# Tuning a minibinder against a DUF7674 family protein

The target is a DUF7674 family protein from Paenibacillaceae.

Target sequence: MSRVLEYGKLISNLLSHLPAIRPYYEEEMEWLKEDLPHVIFGIVVVPYIVKHLQEQEGLEEIFEFLEKMAVSNDEEVEGVLVVSVLEPLLIERDVIGLAESQMRQKTRQLFDIIKKTNGFH

Starting binder sequence: MSEERRERRRLARELIAKGRKLEDKELRFLYYRFAAAIAKSISGVEAYRAGSEIEDEEEFDRAIREYLKEREEEQ

The predicted pose of the binder on its target:
Amino acid sequence: MSRVLEYGKLISNLLSHLPAIRPYYEEEMEWLKEDLPHVIFGIVVVPYIVKHLQEQEGLEEIFEFLEKMAVSNDEEVEGVLVVSVLEPLLIERDVIGLAESQMRQKTRQLFDIIKKTNGFH
Amino acid sequence: MSEERRERRRLARELIAKGRKLEDKELRFLYYRFAAAIAKSISGVEAYRAGSEIEDEEEFDRAIREYLKEREEEQ
């Protein structure tokens, strides 16, 4: 029994929490063939987030999962969130405003730090 | 149709392979982030090609860090 996300179960928790992402995950795994969270989140999760922001659909479940990553207290999970999700989102100009409005407390706190560190205003 | 996509995936796999060999965890994850960026866009392909002519690991690491920092500053 674990209420806290662990790095070793990050992909399985992703698929369980966001089951609609599975076809996209499977498509990328066909060629990638490796379960590397730092790559998978960048090629699967970020495009999924951007797509749903553009469609303004299914955002609550997505940002709930990001918040679970943010409060996990697992340095590697936080690393995936920061490096492979939040930093890539900084350059998604068309949707970043809506994305910020959907971020929950800890996710937004991390995002604000990332913006300051990378010189964004 | 998928010719550009196949090329991006090929380059991304090369970056992942190079990153996997690194002892520096932060640099390894920068390679993985760069691989993900290349898999998604053509501008990443152009950046990778410029960096791939660099065989020295430390010089390549520096080039990747500079590329990623420059792209974020331009955005």
């Amino acid at each position: 029994m674990s209420r806290v996300l662990e790095y070793g179960k990050l992909i399985s928790n992703l698929l369980s929490h966001l089951p609609a992402i599975r076809p996209y995950y499977e498509e990328e795994m066909e060629w990638l063939k490796e379960d590397l969270p730092h790559v998978i989140f960048g090629i699967v999760v970020v495009p999924y987030i951007v797509k749903h922001l553009q469609e303004q659909e299914g955002l609550e479940e997505i940002f709930e999962f990001l918040e679970k990553m943010a409060v996990s207290n697992d340095e590697e999970v936080e690393g995936v969130l920061v490096v492979s999700v939040l930093e890539p989102l900084l350059i998604e100009r068309d949707v970043i405003g809506l994305a910020e409005s959907q971020m929950r407390q800890k996710t937004r706190q991390l995002f604000d730090i990332i913006k300051k560190t990378n010189g964004f205003h | 149709m998928s010719e550009e996509r196949r090329e991006r995936r090929r380059l991304a796999r090369e970056l992942i392979a190079k990153g996997r060999k690194l002892e520096d965890k932060e640099l390894r994850f920068l390679y993985y982030r760069f691989a993900a960026a290349i898999a998604k866009s053509i501008s990443g392909v152009e950046a990778y090609r410029a960096g791939s002519e660099i065989e020295d690991e430390e010089e390549f690491d520096r080039a990747i860090r500079e590329y990623l920092k420059e792209r974020e500053e331009e955005q």

All structures and outcomes here are computed predictions, untested by experiment.

## 1. E74Y

Q: Binder Glu74, in helix 4, makes no lasting target contact. Is the E74Y variant predicted to bind more strongly?

A: No, it appears comparable. Tyrosine finds no steady partner either, and the starting design remains the parent sequence.

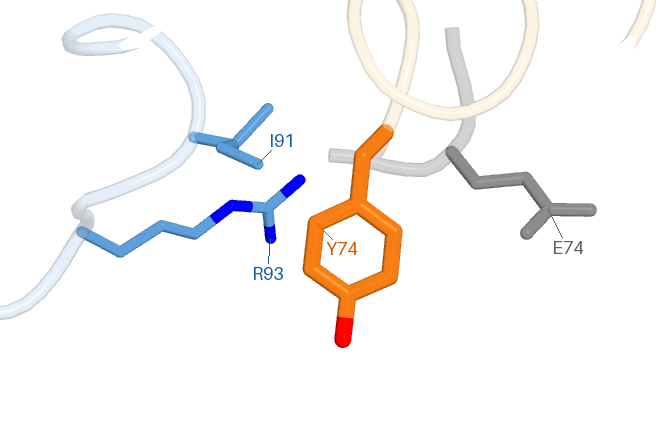
E74Y near target Ile91 and Arg93, with the old side chain gray, the new one orange and target residues blue. The close-ups each come from a single predicted structure, whose polar contacts are dashed; the text follows the consensus of the predictions, so the two can differ.

## 2. G51L, E72I, Q75N

Q: Binder Gly51 (helix 3) has no steady contact, Glu72 (helix 4) grazes target Glu87, Ile91, Asn118 and Phe120, and terminal Gln75 meets target Ile91 and Arg93. Is predicted binding tighter, looser or the same with these substitutions?

A: Tighter, and all three are kept. Binder Ile72 packs against target Leu90, Asn118 and Phe120, while Asn75 retains target Ile91 but loses a backbone hydrogen bond to Arg93. Isoleucine plausibly suits this largely nonpolar patch, though this variant cannot apportion credit.

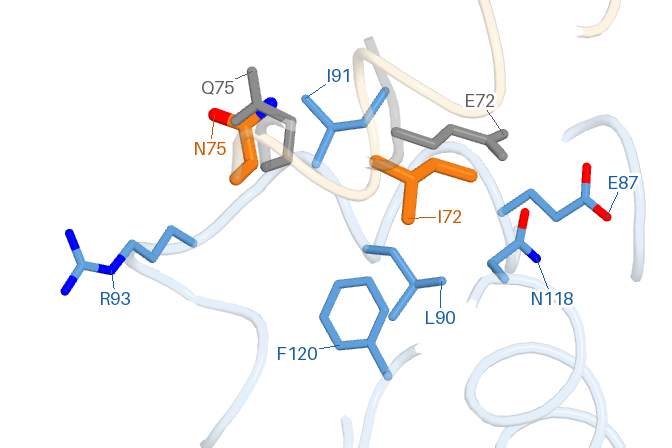
E72I and Q75N with target Leu90, Ile91, Asn118 and Phe120.

## 3. A12L, R20T, A36R

Q: In binder helix 1, Ala12 touches target Trp31 and Arg20 forms a salt bridge with target Glu34; in helix 2, Ala36 lies against target Gly42. Would these substitutions improve predicted binding?

A: No, a large setback, with no reliable placement of the binder. Larger side chains may not fit where the alanines sit, and threonine cannot form the salt bridge.

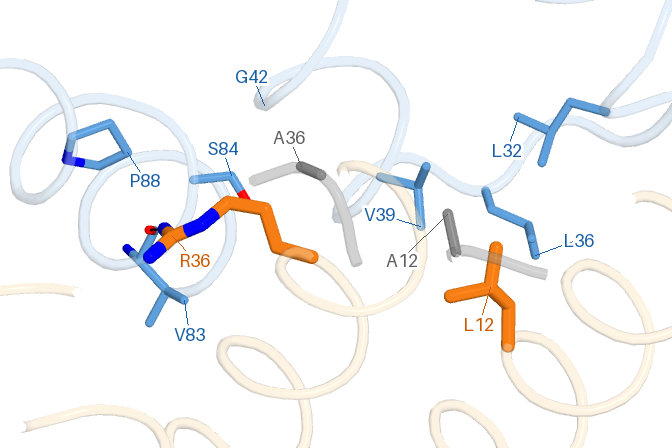
A36R and A12L with target Leu32, Val39, Gly42 and Val83.

## 4. F29N

Q: Binder Phe29, in helix 2, rests on target His38. What happens to predicted binding with F29N?

A: It improves, and this becomes the parent sequence. Binder Asn29 keeps the packing and adds a hydrogen bond to target His38, while binder Arg33 gains one to the target's Val83 backbone. A small amide probably complements the histidine better than a nonpolar ring.

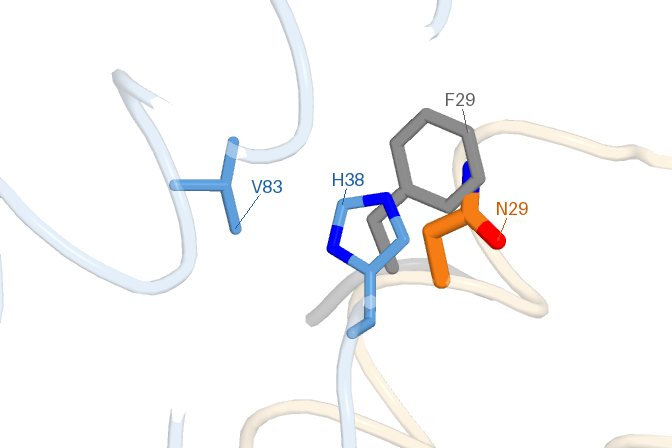
F29N with target His38 and Val83.

## 5. K40G, F60L, E73R

Q: Binder Lys40 (helix 2) leans on target Ile43. In binder helix 4, Phe60 has no steady contact and Glu73 brushes target Asn118 and Phe120. Do these substitutions weaken the modelled interaction?

A: Yes, greatly. None of the new residues holds a target contact, and packing on target Glu87 and Pro88 is lost elsewhere. Glycine removes the side chain and may also loosen helix 2.

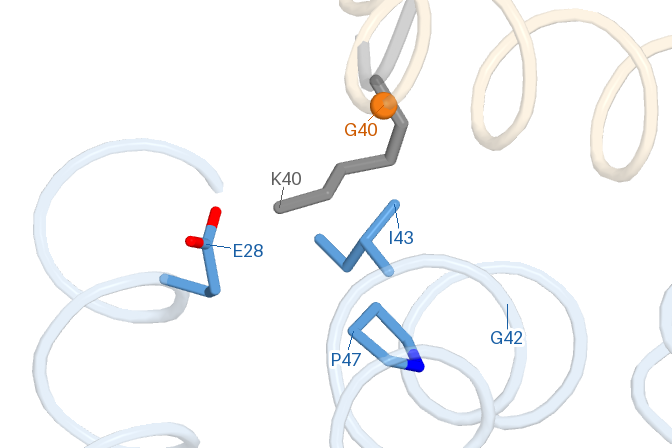
K40G with target Gly42, Ile43 and Pro47.

## 6. R13I, R33A, A36E

Q: Binder Arg13 (helix 1) contacts target Trp31, Arg33 (helix 2) engages target Val83 and Pro88, and Ala36 faces target Gly42. Is the predicted effect of these substitutions on affinity positive, negative or null?

A: Strongly negative, and no dependable complex emerges. Alanine cannot supply arginine's reach or side-chain hydrogen bond, and glutamate may force charge into a tight space.

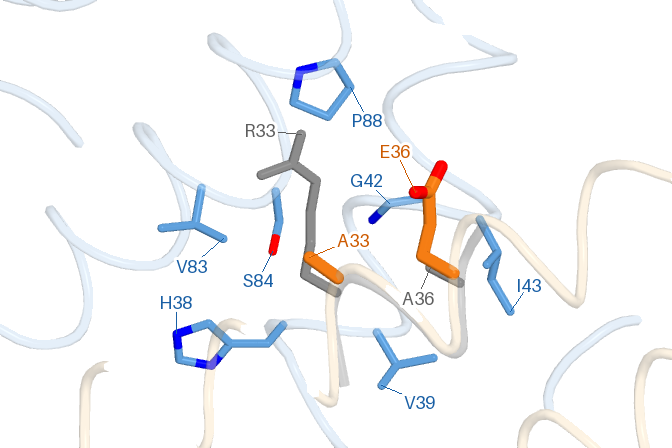
A36E and R33A with target Gly42, Val83 and Pro88.

## 7. R5Y, I16L, K40G, K69R

Q: In binder helix 1, Arg5 pairs with target Glu27 and Ile16 contacts target Leu36 and Val39. Binder Lys40 meets target Ile43, and Lys69 (helix 4) skims target Asn118. Is this variant predicted to bind more strongly?

A: No, it appears to bind far more weakly. Its position is uncertain, so contacts cannot explain why, although K40G also features in the poor variant 5.

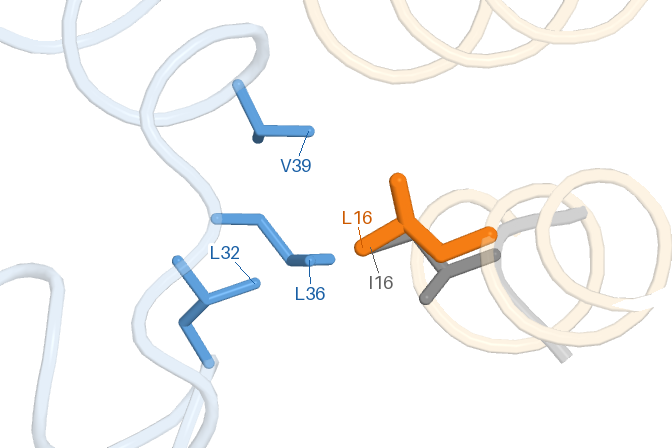
I16L with target Leu32, Leu36 and Val39.

## 8. A36I, K40Q, N75T

Q: Binder Ala36, Lys40 and Asn75 touch target Gly42, Ile43 and Ile91, respectively. What is the predicted verdict on these substitutions: tighter, looser or the same?

A: Looser. Binder Ile36 adds target Val39 and Ile43, and Gln40 and Thr75 gain hydrogen bonds to target Gly42 and Arg93. However, contacts with target Leu36, His38 and Val83 are lost elsewhere, suggesting that the added bulk displaces the binder.

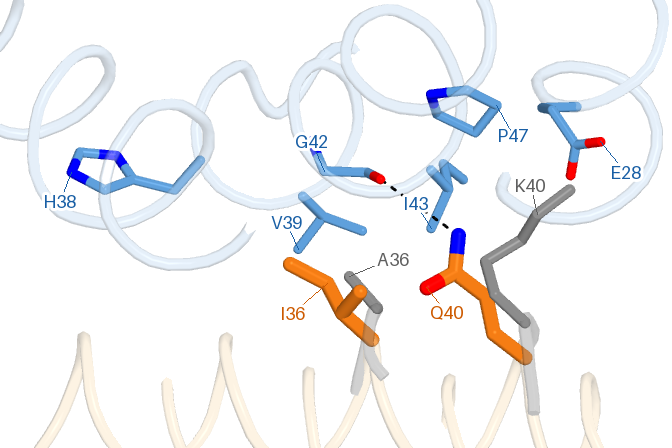
A36I and K40Q with target Val39, Gly42 and Ile43.

## 9. K25E, A36V, K40D, I72V

Q: Binder Lys25 (helix 2) pairs with target Glu76, Ala36 and Lys40 cover target Gly42 and Ile43, and Ile72 occupies the target's Leu90 patch. Is this variant expected to improve on the parent sequence?

A: No, a large setback. Binder Glu25 sits near target Glu76, probably repelling it. Binder Val36 adds contacts, but Asp40 scarcely reaches the target and Val72 loses target Glu87 and Asn118 while gaining Ile91.

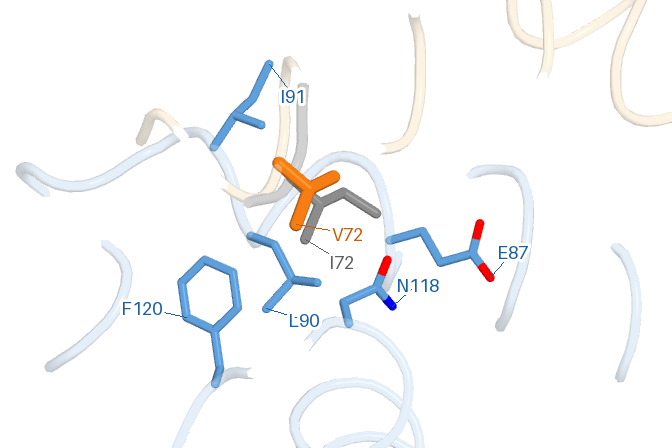
I72V with target Glu87, Leu90, Ile91, Asn118 and Phe120.

## 10. R20Y, N29L, N75V

Q: Binder Arg20 pairs with target Glu34, Asn29 hydrogen-bonds to target His38, and Asn75 touches target Ile91. What happens to modelled binding with these substitutions?

A: It deteriorates sharply. Binder Tyr20 trades the salt bridge for a hydrogen bond and packing, and Leu29 keeps only packing. These polar losses may outweigh the new contacts between binder Val75 and target Arg93.

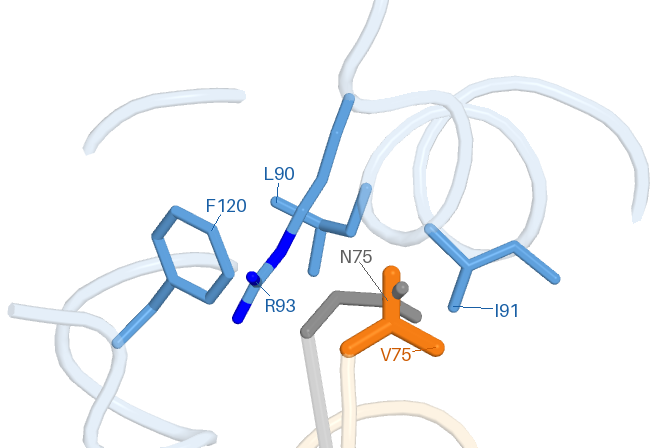
N75V with target Ile91 and Arg93.

## 11. R5E, R9A, N75Q

Q: Binder Arg5 and Arg9 (helix 1) form salt bridges with target Glu27 and Glu28. Arg9 also lies on target Trp31, and Asn75 on target Ile91. Do these substitutions weaken the predicted interaction?

A: Yes, severely, leaving no convincing binding arrangement. Removing two positive charges and adding a negative one probably clashes with this acidic stretch.

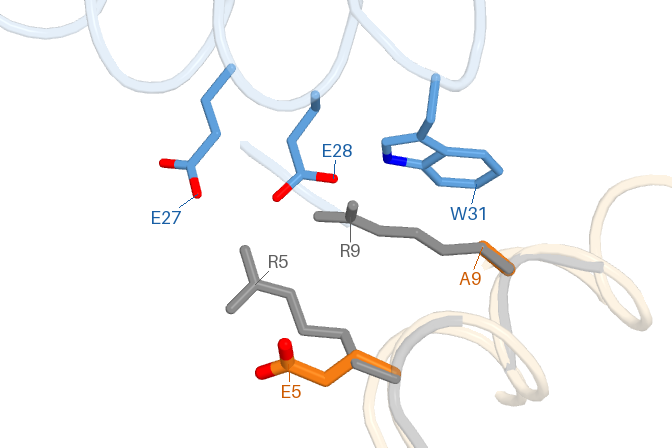
R9A and R5E overlaid on the parent sequence's pose, with target Glu27, Glu28 and Trp31.

## 12. R20K

Q: Binder Arg20 pairs with target Glu34. Is the computed effect of R20K on affinity positive, negative or null?

A: Essentially null, so arginine stays. Lysine preserves the salt bridge, suggesting that charge matters more here than shape.

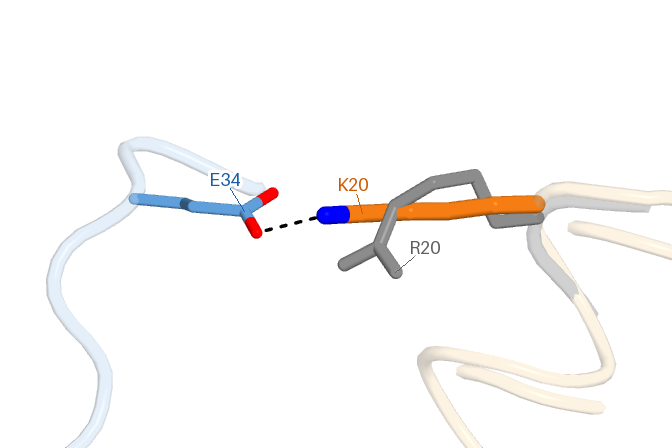
R20K with target Glu34.

## 13. I72E

Q: Binder Ile72 nestles among target Glu87, Leu90, Asn118 and Phe120. Is the I72E variant predicted to bind more strongly?

A: No, it appears far weaker. Glutamate gains hydrogen bonds to target Asn118 and His121, but loses target Leu90 and Phe120 and places its charge beside Glu87. This lone reversal shows that the isoleucine matters, probably by supplying nonpolar packing without repulsion.

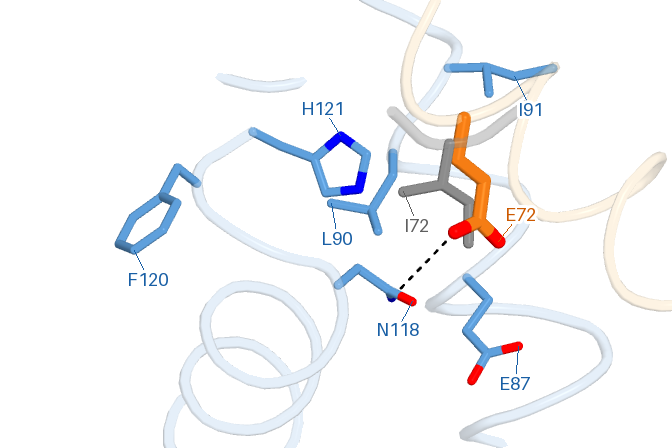
I72E with target Glu87, Leu90, Asn118, Phe120 and His121.

## 14. R13K, I38V, R71L, E74S

Q: Binder Arg13 rests on target Trp31, and Arg71 (helix 4) grazes target Ile91. Binder Ile38 (helix 2) and Glu74 lack steady contacts. Is modelled binding tighter, looser or the same with these substitutions?

A: Tighter, and all four enter the parent sequence. Binder Lys13 packs against target Trp31 and Leu32 and hydrogen-bonds to the Trp31 backbone, while Leu71 settles on target Ile91. Binder Val38 and Ser74 stay unengaged. Either improved contact site could contribute, but neither is isolated.

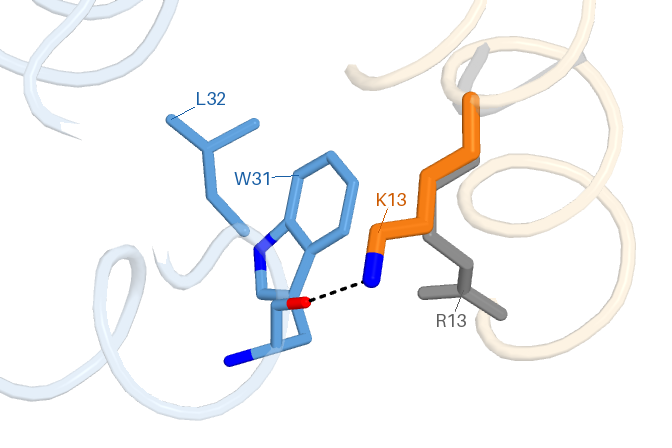
R13K with target Trp31 and Leu32.

## 15. K13Q

Q: Binder Lys13 engages target Trp31 and Leu32. Would swapping in K13Q improve predicted binding?

A: No, it is a lateral change, and lysine stays. Glutamine loses target Leu32 but keeps the packing and hydrogen bond at Trp31, so positive charge seems dispensable here.

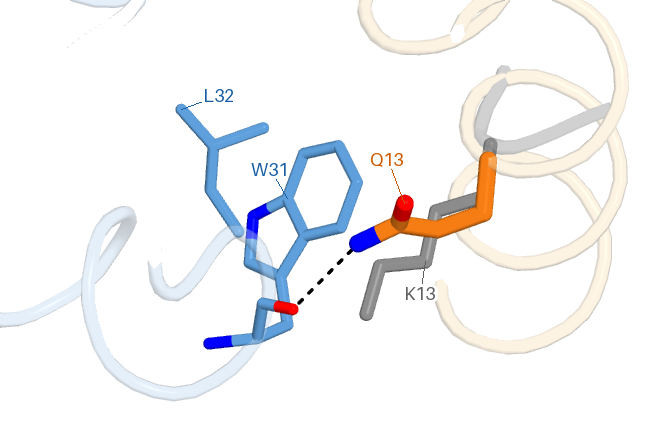
K13Q with target Trp31 and Leu32.

## 16. R9Q, K13Q, E73R

Q: Binder Arg9 and Lys13 both contact target Trp31, Arg9 pairs with target Glu28, and Glu73 brushes target Arg93 and Asn118. What happens to predicted binding with these substitutions?

A: It stays about level, and the parent sequence stands. Both glutamines pack against target Trp31, and binder Arg73 remains peripheral. Binder Arg5 gains salt bridges to target Glu27 and Glu28, perhaps replacing the one lost.

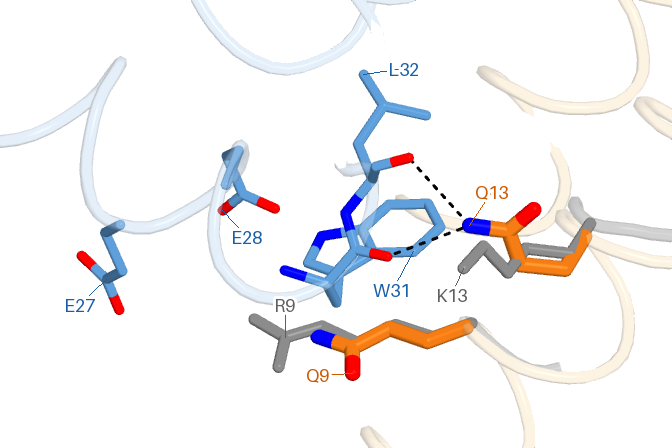
K13Q and R9Q with target Glu27, Glu28, Trp31 and Leu32.

## 17. K13R, K25R, R33Y, K40R

Q: Binder Lys13 hydrogen-bonds to target Trp31, Lys25 now only skims target Glu76, Arg33 covers target Val83 and Pro88, and Lys40 meets target Ile43. Do these substitutions weaken the computed interaction?

A: Yes, greatly. Binder Arg13 loses the hydrogen bond, and Arg40 shifts to target Gly42 and Pro47. Yet binder Tyr33 keeps its packing and Arg25 gains a salt bridge, so the contacts offer no clear cause.

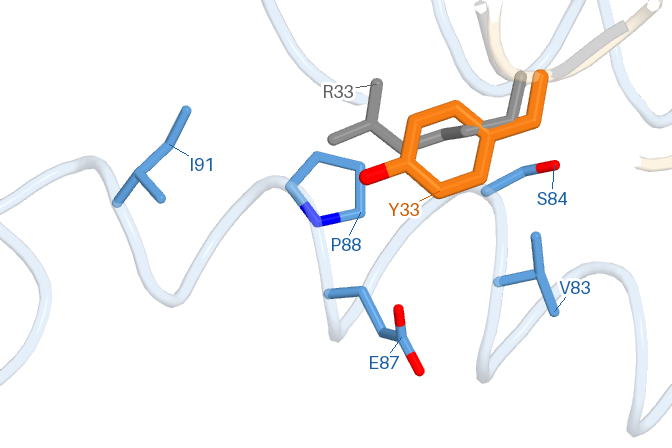
R33Y with target Val83, Glu87 and Pro88.

## 18. Y32I

Q: Binder Tyr32, in helix 2, spans target Leu36, His38 and Val39. Is the predicted effect of Y32I on affinity positive, negative or null?

A: Strongly negative. Isoleucine misses target Leu36, and binder Lys13, Asn29 and Arg33 also lose packing. The broad aromatic ring probably helps seat the surrounding interface.

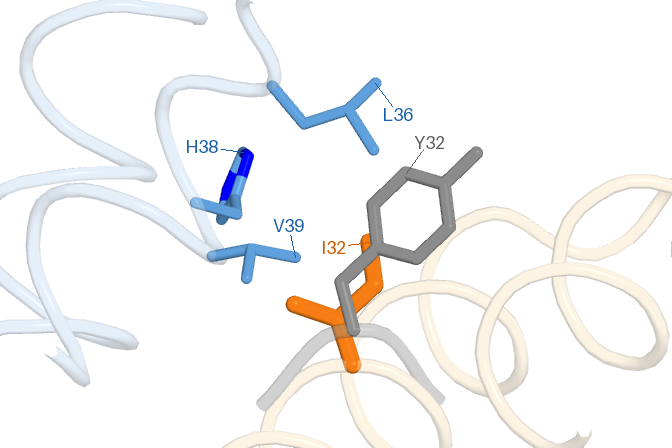
Y32I with target Leu36, His38 and Val39.

## 19. R9F, K25Y, L71V

Q: Binder Arg9 contacts target Glu28 and Trp31, Lys25 grazes target Glu76, and Leu71 rests on target Ile91. Is this variant predicted to bind more strongly?

A: No, it appears far weaker and cannot be placed reliably. Losing positive charges near target glutamates and shortening the leucine may both contribute.

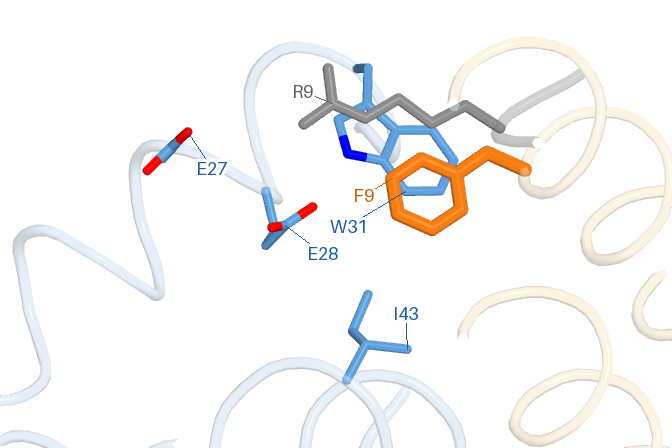
R9F with target Glu27, Glu28 and Trp31.

## The best design

Variant 14 is the best overall, predicted to be far better than the start. It carries R13K, F29N, I38V, G51L, R71L, E72I, E74S and Q75N.

Final binder sequence: MSEERRERRRLAKELIAKGRKLEDKELRNLYYRFAAAVAKSISGVEAYRALSEIEDEEEFDRAIREYLKELIESN

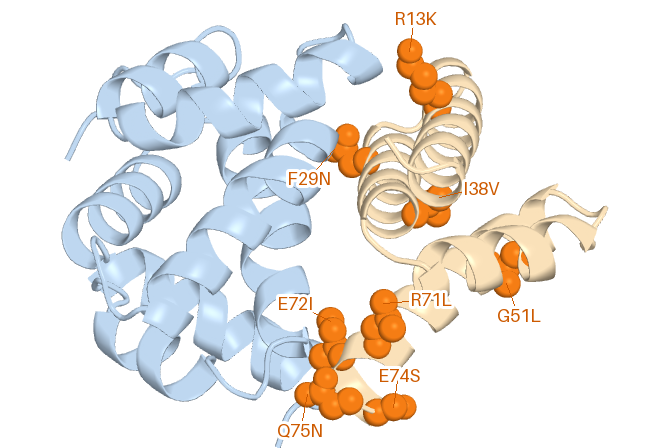
The final complex, with the target pale blue, the binder pale orange and side chains that differ from the start as orange spheres.

## What this target wants

On binder helix 1, the predictions favor packing around target Trp31 and positive charge toward the nearby glutamates. Arginine or lysine serves at position 20, and lysine or glutamine at 13. Position 9 suits arginine and tolerates glutamine in one combination, while nonpolar Ile16 covers target Leu36 and Val39.

On binder helix 2, they favor hydrogen-bonding Asn29 and aromatic Tyr32 beside target His38. Small Ala36 and long, basic Arg33 and Lys40 also look worth keeping, although they are only ever changed alongside other residues.

On binder helix 4, they favor nonpolar Ile72 and, less certainly, Leu71 against target Leu90 and Ile91.

The predictions discourage acidic side chains facing target Glu27, Glu76 or Glu87, bulk against target Gly42, and glycine at binder position 40.